Editing a nanobody against deoxyhypusine hydroxylase

The target, deoxyhypusine hydroxylase or a portion of it, has the sequence: MFALRNLGDEEAVLALGDGLQCSSALFRHEIGYVLGQMQHPAAVPALRAALECSGESPMVRHEAAEALGSIGKEECLAVLQQFRGDGERVVKESCEVALDMLEYENSGQFQYADELVRLQG

The starting binder, a nanobody of 119 residues, has the sequence: QVKLQESGGGLVQPGESLTLSCAVSVRSIHFILMGWYRQAPGKQREMVASIFSGGVIDYLDSVKGRFTVSRDNTKNTVKLQMNSLKPEDTAIYYCNAFSFSGKRLLLYWGQGTQVTVSS

The predicted pose of the binder on its target:
């Protein structure tokens, strides 16, 4: 039997993303935070599923939205747009911030994206 | 080279207890998350218990109240106290750990230790 000791980014990210299925909302929030720090595209399906789940804790959903904004793929933009009008205030606001960051990065007009990331961390 | 080594597995009777321990070969690495997974014959590997370096914990529903995970961040060890063992807990138990190396996320697995609960 082989034990994988040093997995590459994708396998590790997918394994960490499985933590979004855990029962503790606080644990799921921590997973979302770490995935956002990672900024790896392999996390997008799990983060999207968390944001799309209306039964999920708003704490987890807003973290997923922020993580999706940090990853910044085109797929992230579509789901963030869908949820910018969400009934949960923290989810709505996280989607709005994430979309503003994505618009800024795509426009090339402003170099203070690092400052926003630092303040949010 | 980072190596994870499980110990404490064995054969026990239903209702008995075991303590699994996982030692890591290096202390200089900060592990953001450590945990225990298990795989029974013919089944997929499943998370049993996981613990962040900050103490946030989750458990598989079927082991809550019976199993307790703990870690020692200075020694980079993680332990699983398994009480009230049932035949359904029979599996190979693996420890794992996650660390950052720069922006890369690395995942390490132990080689596993057998736990057998006779009927």
């Amino acid at each position: 039997m082989f034990a994988l000791r040093n997995l590459g980014d994708e396998e590790a990210v997918l394994a960490l993303g499985d933590g979004l299925q855990c029962s503790s909302a606080l644990f799921r929030h921590e997973i979302g935070y770490v995935l956002g720090q990672m900024q790896h595209p392999a996390a997008v399906p799990a983060l999207r599923a968390a944001l799309e789940c209306s039964g999920e804790s708003p704490m987890v959903r807003h973290e997923a939205a922020e993580a999706l904004g940090s990853i910044g793929k085109e797929e992230c933009l579509a789901v963030l747009q869908q949820f910018r009008g969400d009934g949960e205030r923290v989810v709505k606001e996280s989607c709005e911030v994430a979309l503003d960051m994505l618009e800024y990065e795509n426009s090339g007009q402003f170099q203070y994206a690092d400052e926003l990331v630092r303040l949010q961390g | 080279q980072v190596k994870l080594q499980e110990s404490g597995g064995g054969l026990v009777q239903p209702g008995e207890s075991l303590t699994l321990s996982c030692a890591v070969s290096v202390r200089s690495i900060h592990f953001i998350l450590m945990g225990w997974y298990r795989q029974a014959p013919g089944k997929q590997r499943e998370m049993v218990a996981s613990i962040f370096s900050g103490g946030v914990i989750d458990y598989l529903d079927s082991v809550k109240g019976r199993f307790t995970v703990s870690r020692d961040n200075t020694k980079n060890t993680v332990k699983l106290q398994m009480n009230s063992l049932k035949p359904e807990d029979t599996a190979i138990y693996y420890c794992n750990a996650f660390s950052f190396s720069g922006k890369r996320l690395l995942l390490y697995w132990g080689q596993g230790t057998q736990v057998t609960v006779s009927s």

The site is largely helical, with a hydrophobic surface that includes target A12, L16, F27, I31 and V34, bordered by loops. The binder's CDR2 gathers around target F27 and hydrogen bonds to the loop carrying S23 and S24, while its CDR3 reaches from the target's N-terminal region to M38 and Q39. Residues are numbered sequentially along each chain, not by an antibody scheme. All structures and outcomes here come from computation, and none reflects a measured affinity. Each trial applies edits to the binder and is compared with the parent sequence, the best design up to that point.

The first trial, F52W, ranks far lower than the starting sequence. In CDR2, F52 rests against target F27, E30 and I31, whereas the tryptophan variant cannot be placed on the target with confidence. Tryptophan is also aromatic, but its larger double ring may not fit the space between these residues.

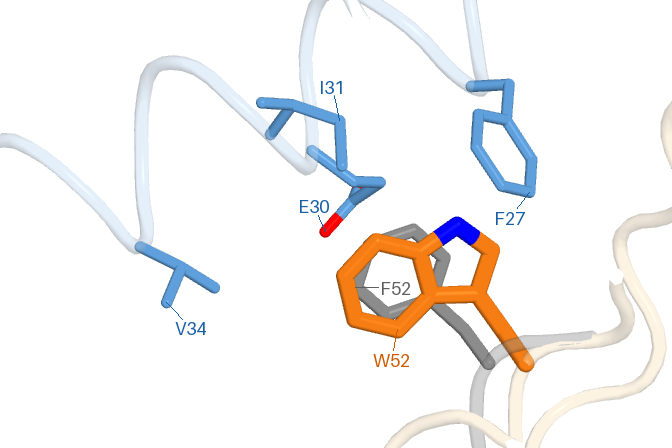
F52W beside target F27, E30, I31 and V34, with the old side chain in gray, the new one in orange and target residues in blue. Here and below, any dashes link polar atoms that lie close in one sampled model; the description keeps to bonds found in a majority of the models.

With L107V, the modelled interface deteriorates sharply. This CDR3 leucine touches target L7 and A12 and makes a backbone-to-backbone hydrogen bond with L7, but the variant has no reliable binding mode. Valine could in principle make the same bond, so its shorter reach or its branching near the backbone is the likelier problem.

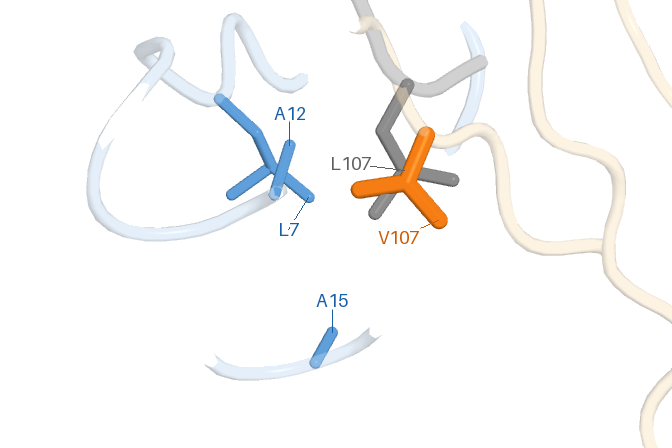
L107V with target L7, A12 and A15.

L107A is also predicted to diminish binding greatly. The model again finds no dependable arrangement to replace the one in which leucine meets target L7 and A12. Alanine is unbranched, so branching cannot explain both results, and the shared loss of hydrophobic reach is the simpler inference. L107 stays.

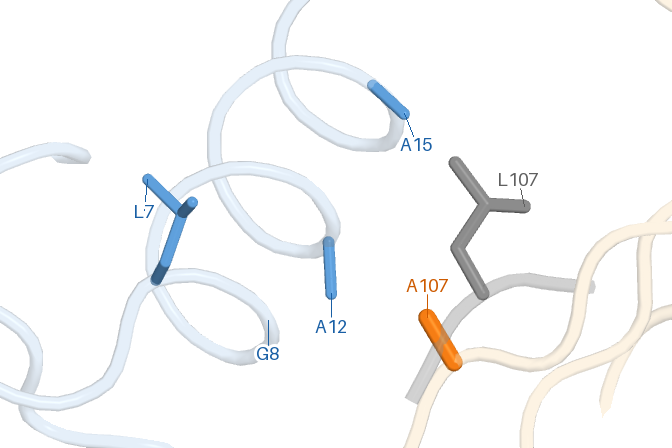
L107A with target L7, G8, A12 and A15.

The CDR3 pair S101E/R104K ranks higher and becomes the parent sequence. Position 101 has no persistent contact with the target as either serine or glutamate. R104 lies against target D9 and forms a salt bridge with it, while lysine keeps the contact without the bridge. That bridge is evidently dispensable, but the contacts do not explain the gain, and neither edit can be credited alone.

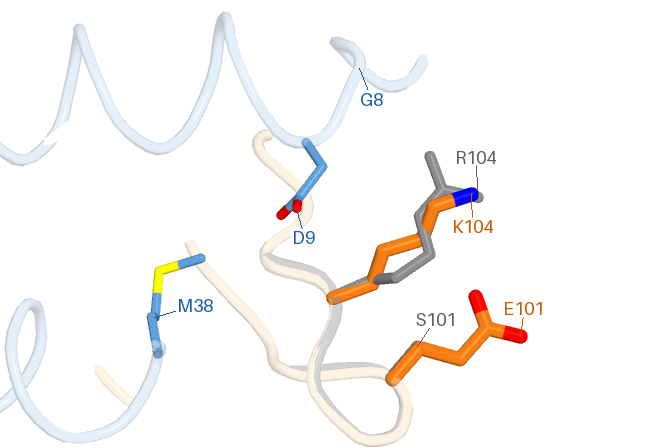
S101E/R104K with target G8, D9 and M38.

The modelled interface improves again with F98Y, which is carried forward. In CDR3, F98 sits against target A15 and L16. Tyrosine preserves this packing and adds hydrogen bonds to the backbone of both residues. The gain plausibly comes from a hydroxyl that finds polar partners while the ring keeps its hydrophobic ones.

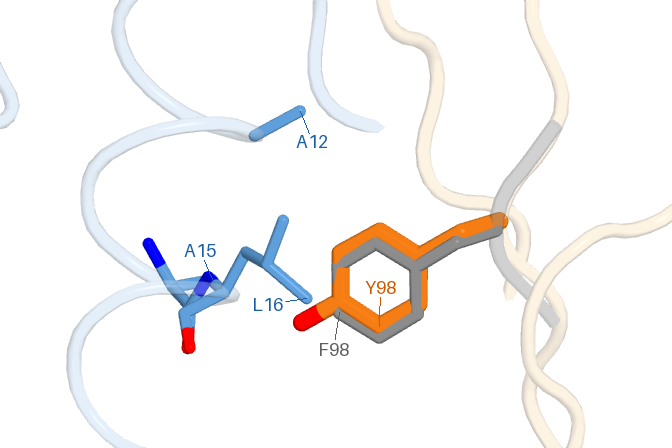
F98Y with target A12, A15 and L16.

I57T ranks far below the parent sequence. I57 in CDR2 only grazes target S24 and F27, yet the threonine variant yields no trustworthy complex. Such slight contacts do not account for the loss. The isoleucine may instead support the shape of CDR2, a role that a smaller, polar residue would fill less well.

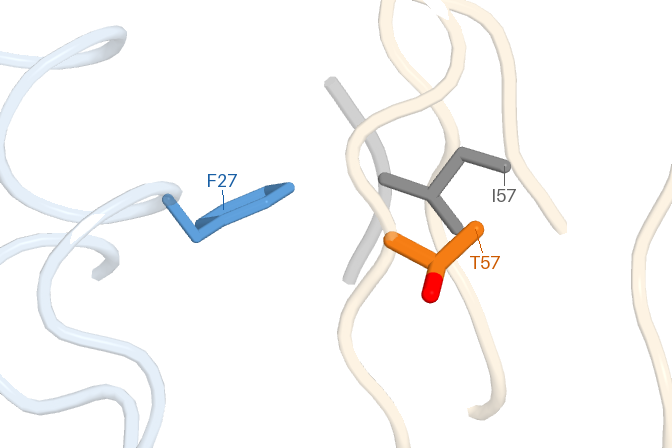
I57T with target F27.

F100M is predicted to boost binding and joins the parent sequence. At this CDR3 position, both phenylalanine and methionine contact target M38. Elsewhere, binder D58 loses its hydrogen bond to the backbone of target S23, and binder Y98 loses its bond to that of A15. A flexible side chain may settle against M38 more easily than a rigid ring, although the contacts themselves show no clear reason for the improvement.

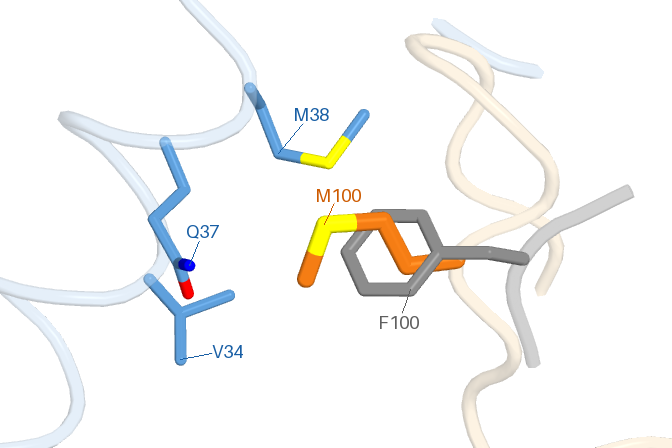
F100M with target V34, Q37 and M38.

Under I32M/L33V/D58L, the modelled interface deteriorates severely. In the parent, I32 and L33 of CDR1 touch target V34 and F27, respectively. D58 of CDR2 lies against target C22, S24 and F27 and hydrogen bonds to S23 and the backbone of S24. The variant has no well-defined position on the target. Reshaping the CDR1 contacts and replacing a polar group with leucine could each be harmful, and the trial cannot separate them.

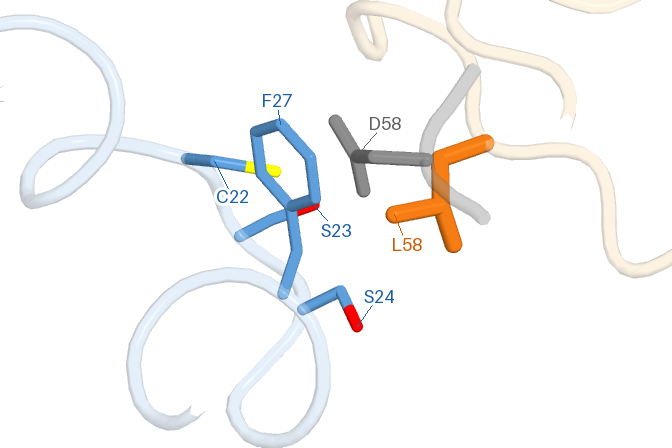
D58L, one edit of this trial, with target C22, S23, S24 and F27.

K103Q/L105F, both in CDR3, ranks much lower. K103 hydrogen bonds to target Q39 and the backbone of Q37, whereas glutamine merely brushes D9. At 105, phenylalanine retains the backbone bonds to target D9 and the contacts with A12, L16 and M38, but loses V13. The missing polar links or a poorly accommodated ring could be responsible, and neither edit is kept.

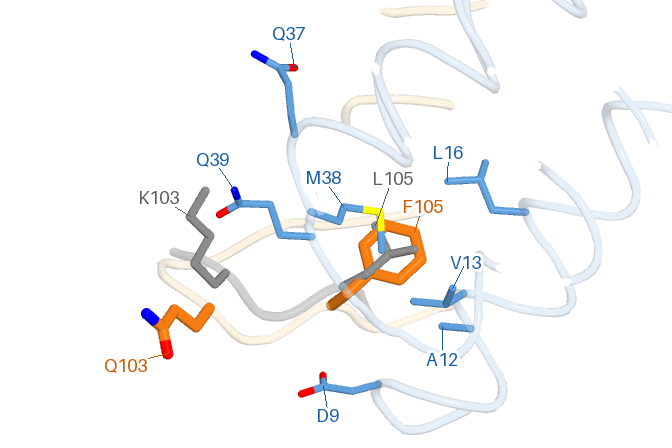
K103Q/L105F with target D9, A12, V13, L16, Q37, M38 and Q39.

L106G leaves the ranking essentially unchanged. The CDR3 leucine touches target G8, while glycine makes only a glancing contact with A12. Binder Y98 regains its bond to the backbone of target A15, but framework residues R45 and Y94 lose contact with target L4, and binder L105 loses its backbone-to-backbone bond with D9. The side chain at 106 appears expendable, though the parent sequence remains as it was.

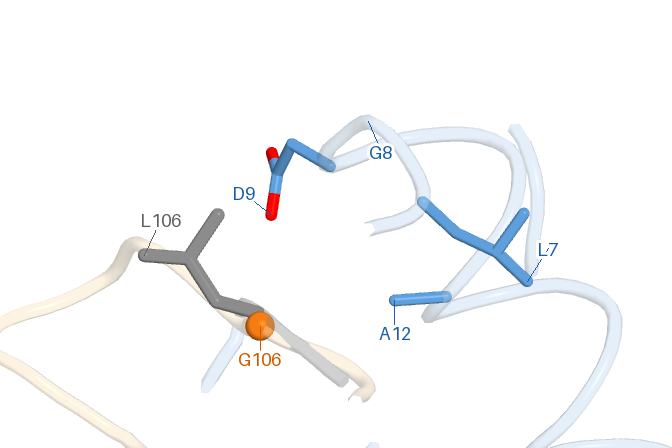
L106G with target L7, G8, D9 and A12.

D58G/Y98F/L106G ranks higher, and all three edits pass into the parent sequence. G58 gives up the aspartate's hydrogen bonds and only skims target C22, S23 and F27. The restored F98 contacts target A15 and L16 without a hydrogen bond, and G106 has no lasting contact. The binder also shifts on the target. Framework Y37 now hydrogen bonds to the backbone of target A15 and touches D18, and binder R45 reaches A15, while the contacts with target L4 and the backbone-to-backbone bond from binder L105 to D9 disappear. Removing side chains may let the framework settle against this helix. Since L106G alone was neutral and Y98 was previously favorable, the benefit may depend on D58G or on the combination.

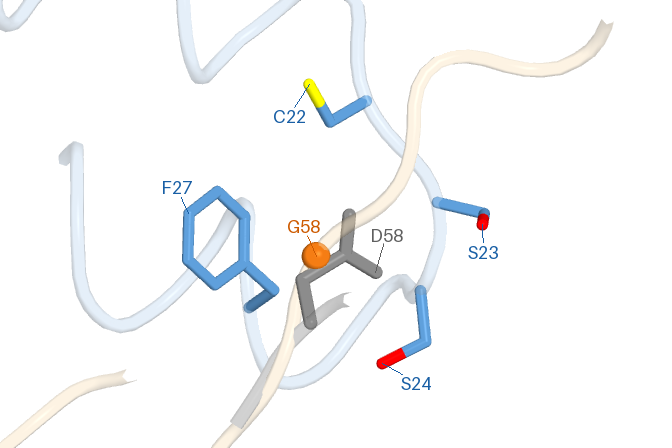
D58G, one edit of this trial, with target C22, S23, S24 and F27.

L33I/K103T ranks about level with the parent sequence and is not adopted. Position 33 trades its contact with target F27 for faint ones with L16 and I31. Position 103 loses its hydrogen bond to target Q39, with threonine only just reaching D9, Q37 and M38. Unless the edits offset one another, neither original contact is essential in this arrangement.

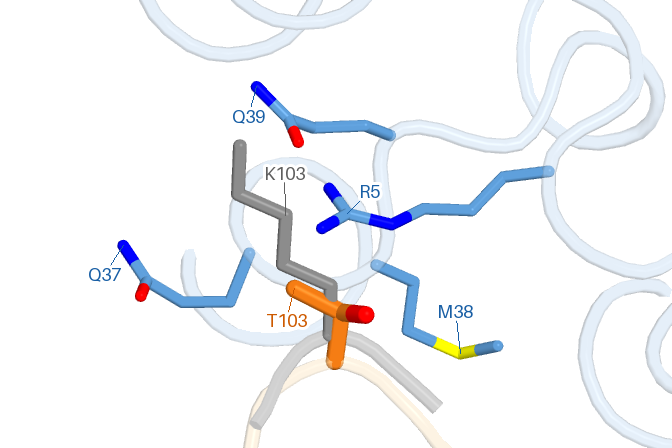
K103T, one edit of this trial, with target R5, Q37, M38 and Q39.

Y108P is predicted to diminish binding substantially. By this stage Y108, at the end of CDR3, has only marginal contact with target R5, yet the proline variant cannot be docked convincingly. Proline restricts the backbone and removes its amide hydrogen, so a distortion of CDR3 is a more plausible cause than the lost contact.

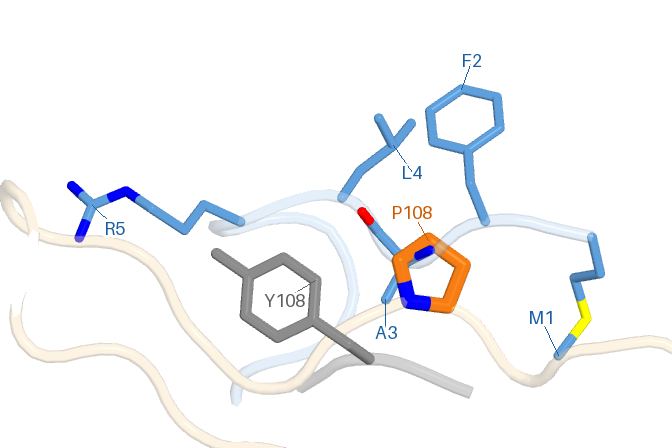
Y108P, superposed on the parent's pose, with target M1, F2, A3, L4 and R5.

With F52I, the modelled interface deteriorates markedly. Isoleucine still meets target F27 and E30, but no longer reaches I31. Taken with F52W, this suggests that hydrophobicity alone is insufficient and that the site suits the size and flat shape of a phenyl ring.

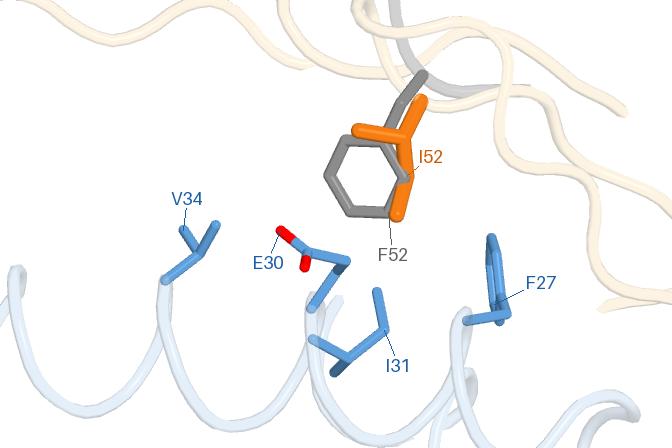
F52I with target F27, E30, I31 and V34.

S50D/L105F ranks lower than the parent sequence. In CDR2, position 50 stays against target F27, but now places a charge beside that nonpolar ring. F105 keeps target M38 and touches D9, losing the leucine's contacts with A12 and L16. Binder D61 and K64 gain hydrogen bonds to target S23, and binder F98 reaches V34. Meanwhile, binder Y37 loses target D18, and R45 loses both A15 and a salt bridge to D18. Both trials containing L105F fare poorly, which casts suspicion on the ring without isolating its effect.

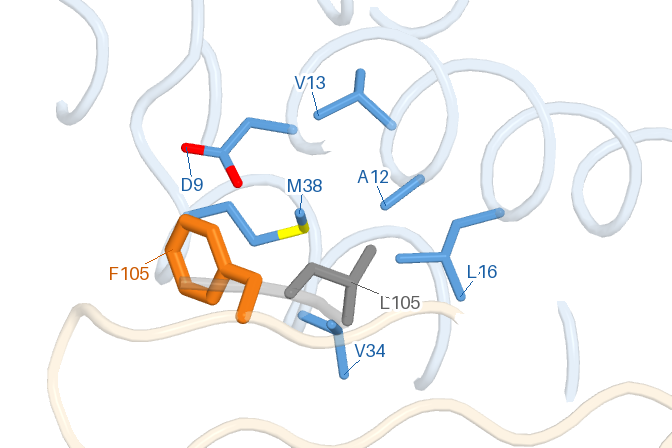
L105F, one edit of this trial, with target D9, A12, V13, L16, V34 and M38.

Y59H/F98I makes no appreciable difference to the ranking and is set aside. In CDR2, H59 keeps the backbone hydrogen bonds to target S23 and adds one through its side chain, while I98 preserves the contacts with target A15 and L16. Binder Y37 gains a hydrogen bond to target D18, but binder I32 loses V34, and R45 loses A15 and its bridge to D18. These changes may roughly cancel, and position 98 appears not to require an aromatic ring.

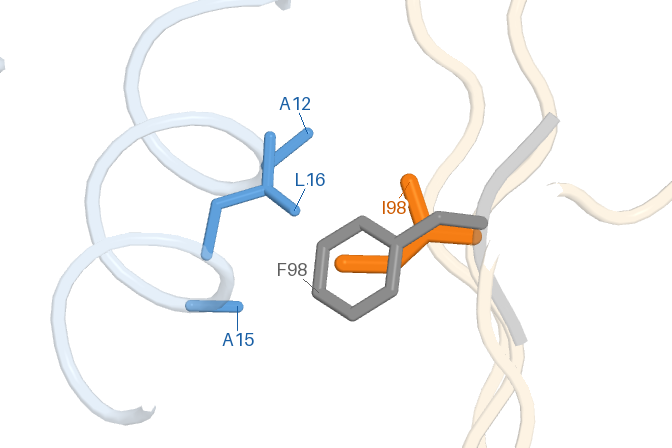
F98I, one edit of this trial, with target A12, A15 and L16.

F52H/G58W/Y59F ranks far lower. The parent's F52 contacts target F27, E30 and I31, its G58 skims C22, S23 and F27, and its Y59 backbone bonds to S23. No credible complex emerges for the variant. Histidine makes a sensitive position more polar, and tryptophan may crowd the target loop, but the individual effects are unresolved.

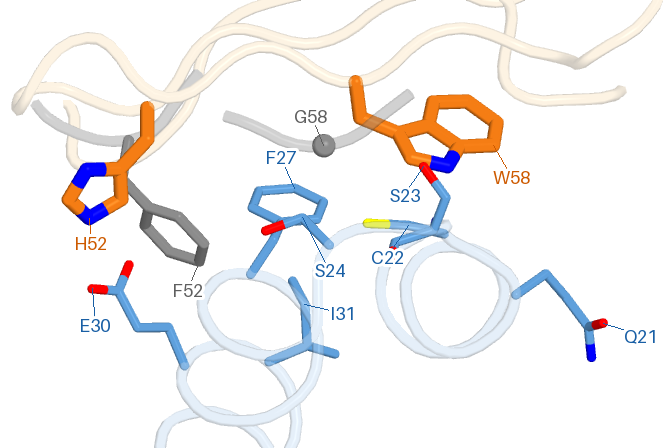
F52H/G58W, two edits of this trial, with target Q21, C22, S23, S24, F27, E30 and I31.

The best design is therefore the one produced by D58G/Y98F/L106G. It differs from the start by D58G/F100M/S101E/R104K/L106G, ranks far above it, and has a confidently predicted interface.

Its sequence is: QVKLQESGGGLVQPGESLTLSCAVSVRSIHFILMGWYRQAPGKQREMVASIFSGGVIGYLDSVKGRFTVSRDNTKNTVKLQMNSLKPEDTAIYYCNAFSMEGKKLGLYWGQGTQVTVSS

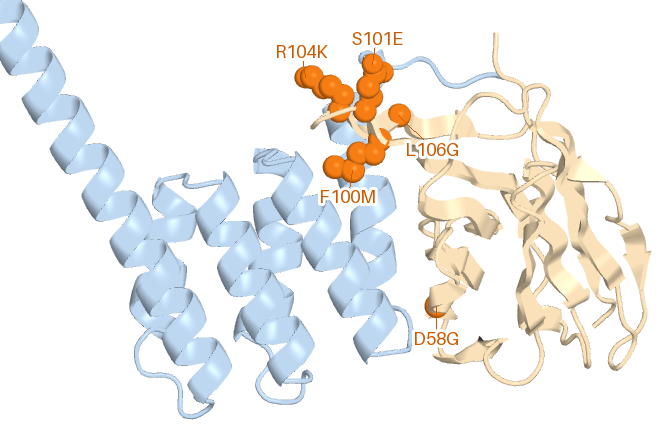
The final complex, with the target in pale blue, the binder in pale orange and side chains that differ from the start as orange spheres.

Against this target, the predictions favor well-fitted hydrophobic side chains in two regions. Around target F27, E30 and I31, phenylalanine at binder position 52 is preferred to both a larger ring and a branched aliphatic residue, with binder L33, M47, S50 and V56 also surrounding F27. Along target A12, A15, L16 and M38, the favored CDR3 has leucine at 105 and 107, methionine at 100, and a hydrophobic residue at 98, where the value of a hydroxyl probably depends on the pose. Polar contacts in the best model come from the backbone of binder 59 at target S23, framework Y37 and R45 at target A15 and D18, and the apparently replaceable K103 at target Q39. Glycine at 58 and 106 suits this arrangement, and a salt bridge to target D9 is unnecessary.

The predictions argue against shortening L107, replacing F52, putting threonine at 57 or introducing proline at 108, even though the last two positions scarcely meet the target. More tentatively, because these edits were tried only in combination, they disfavor bulky hydrophobic residues at 58, a charge at 50 and phenylalanine at 105.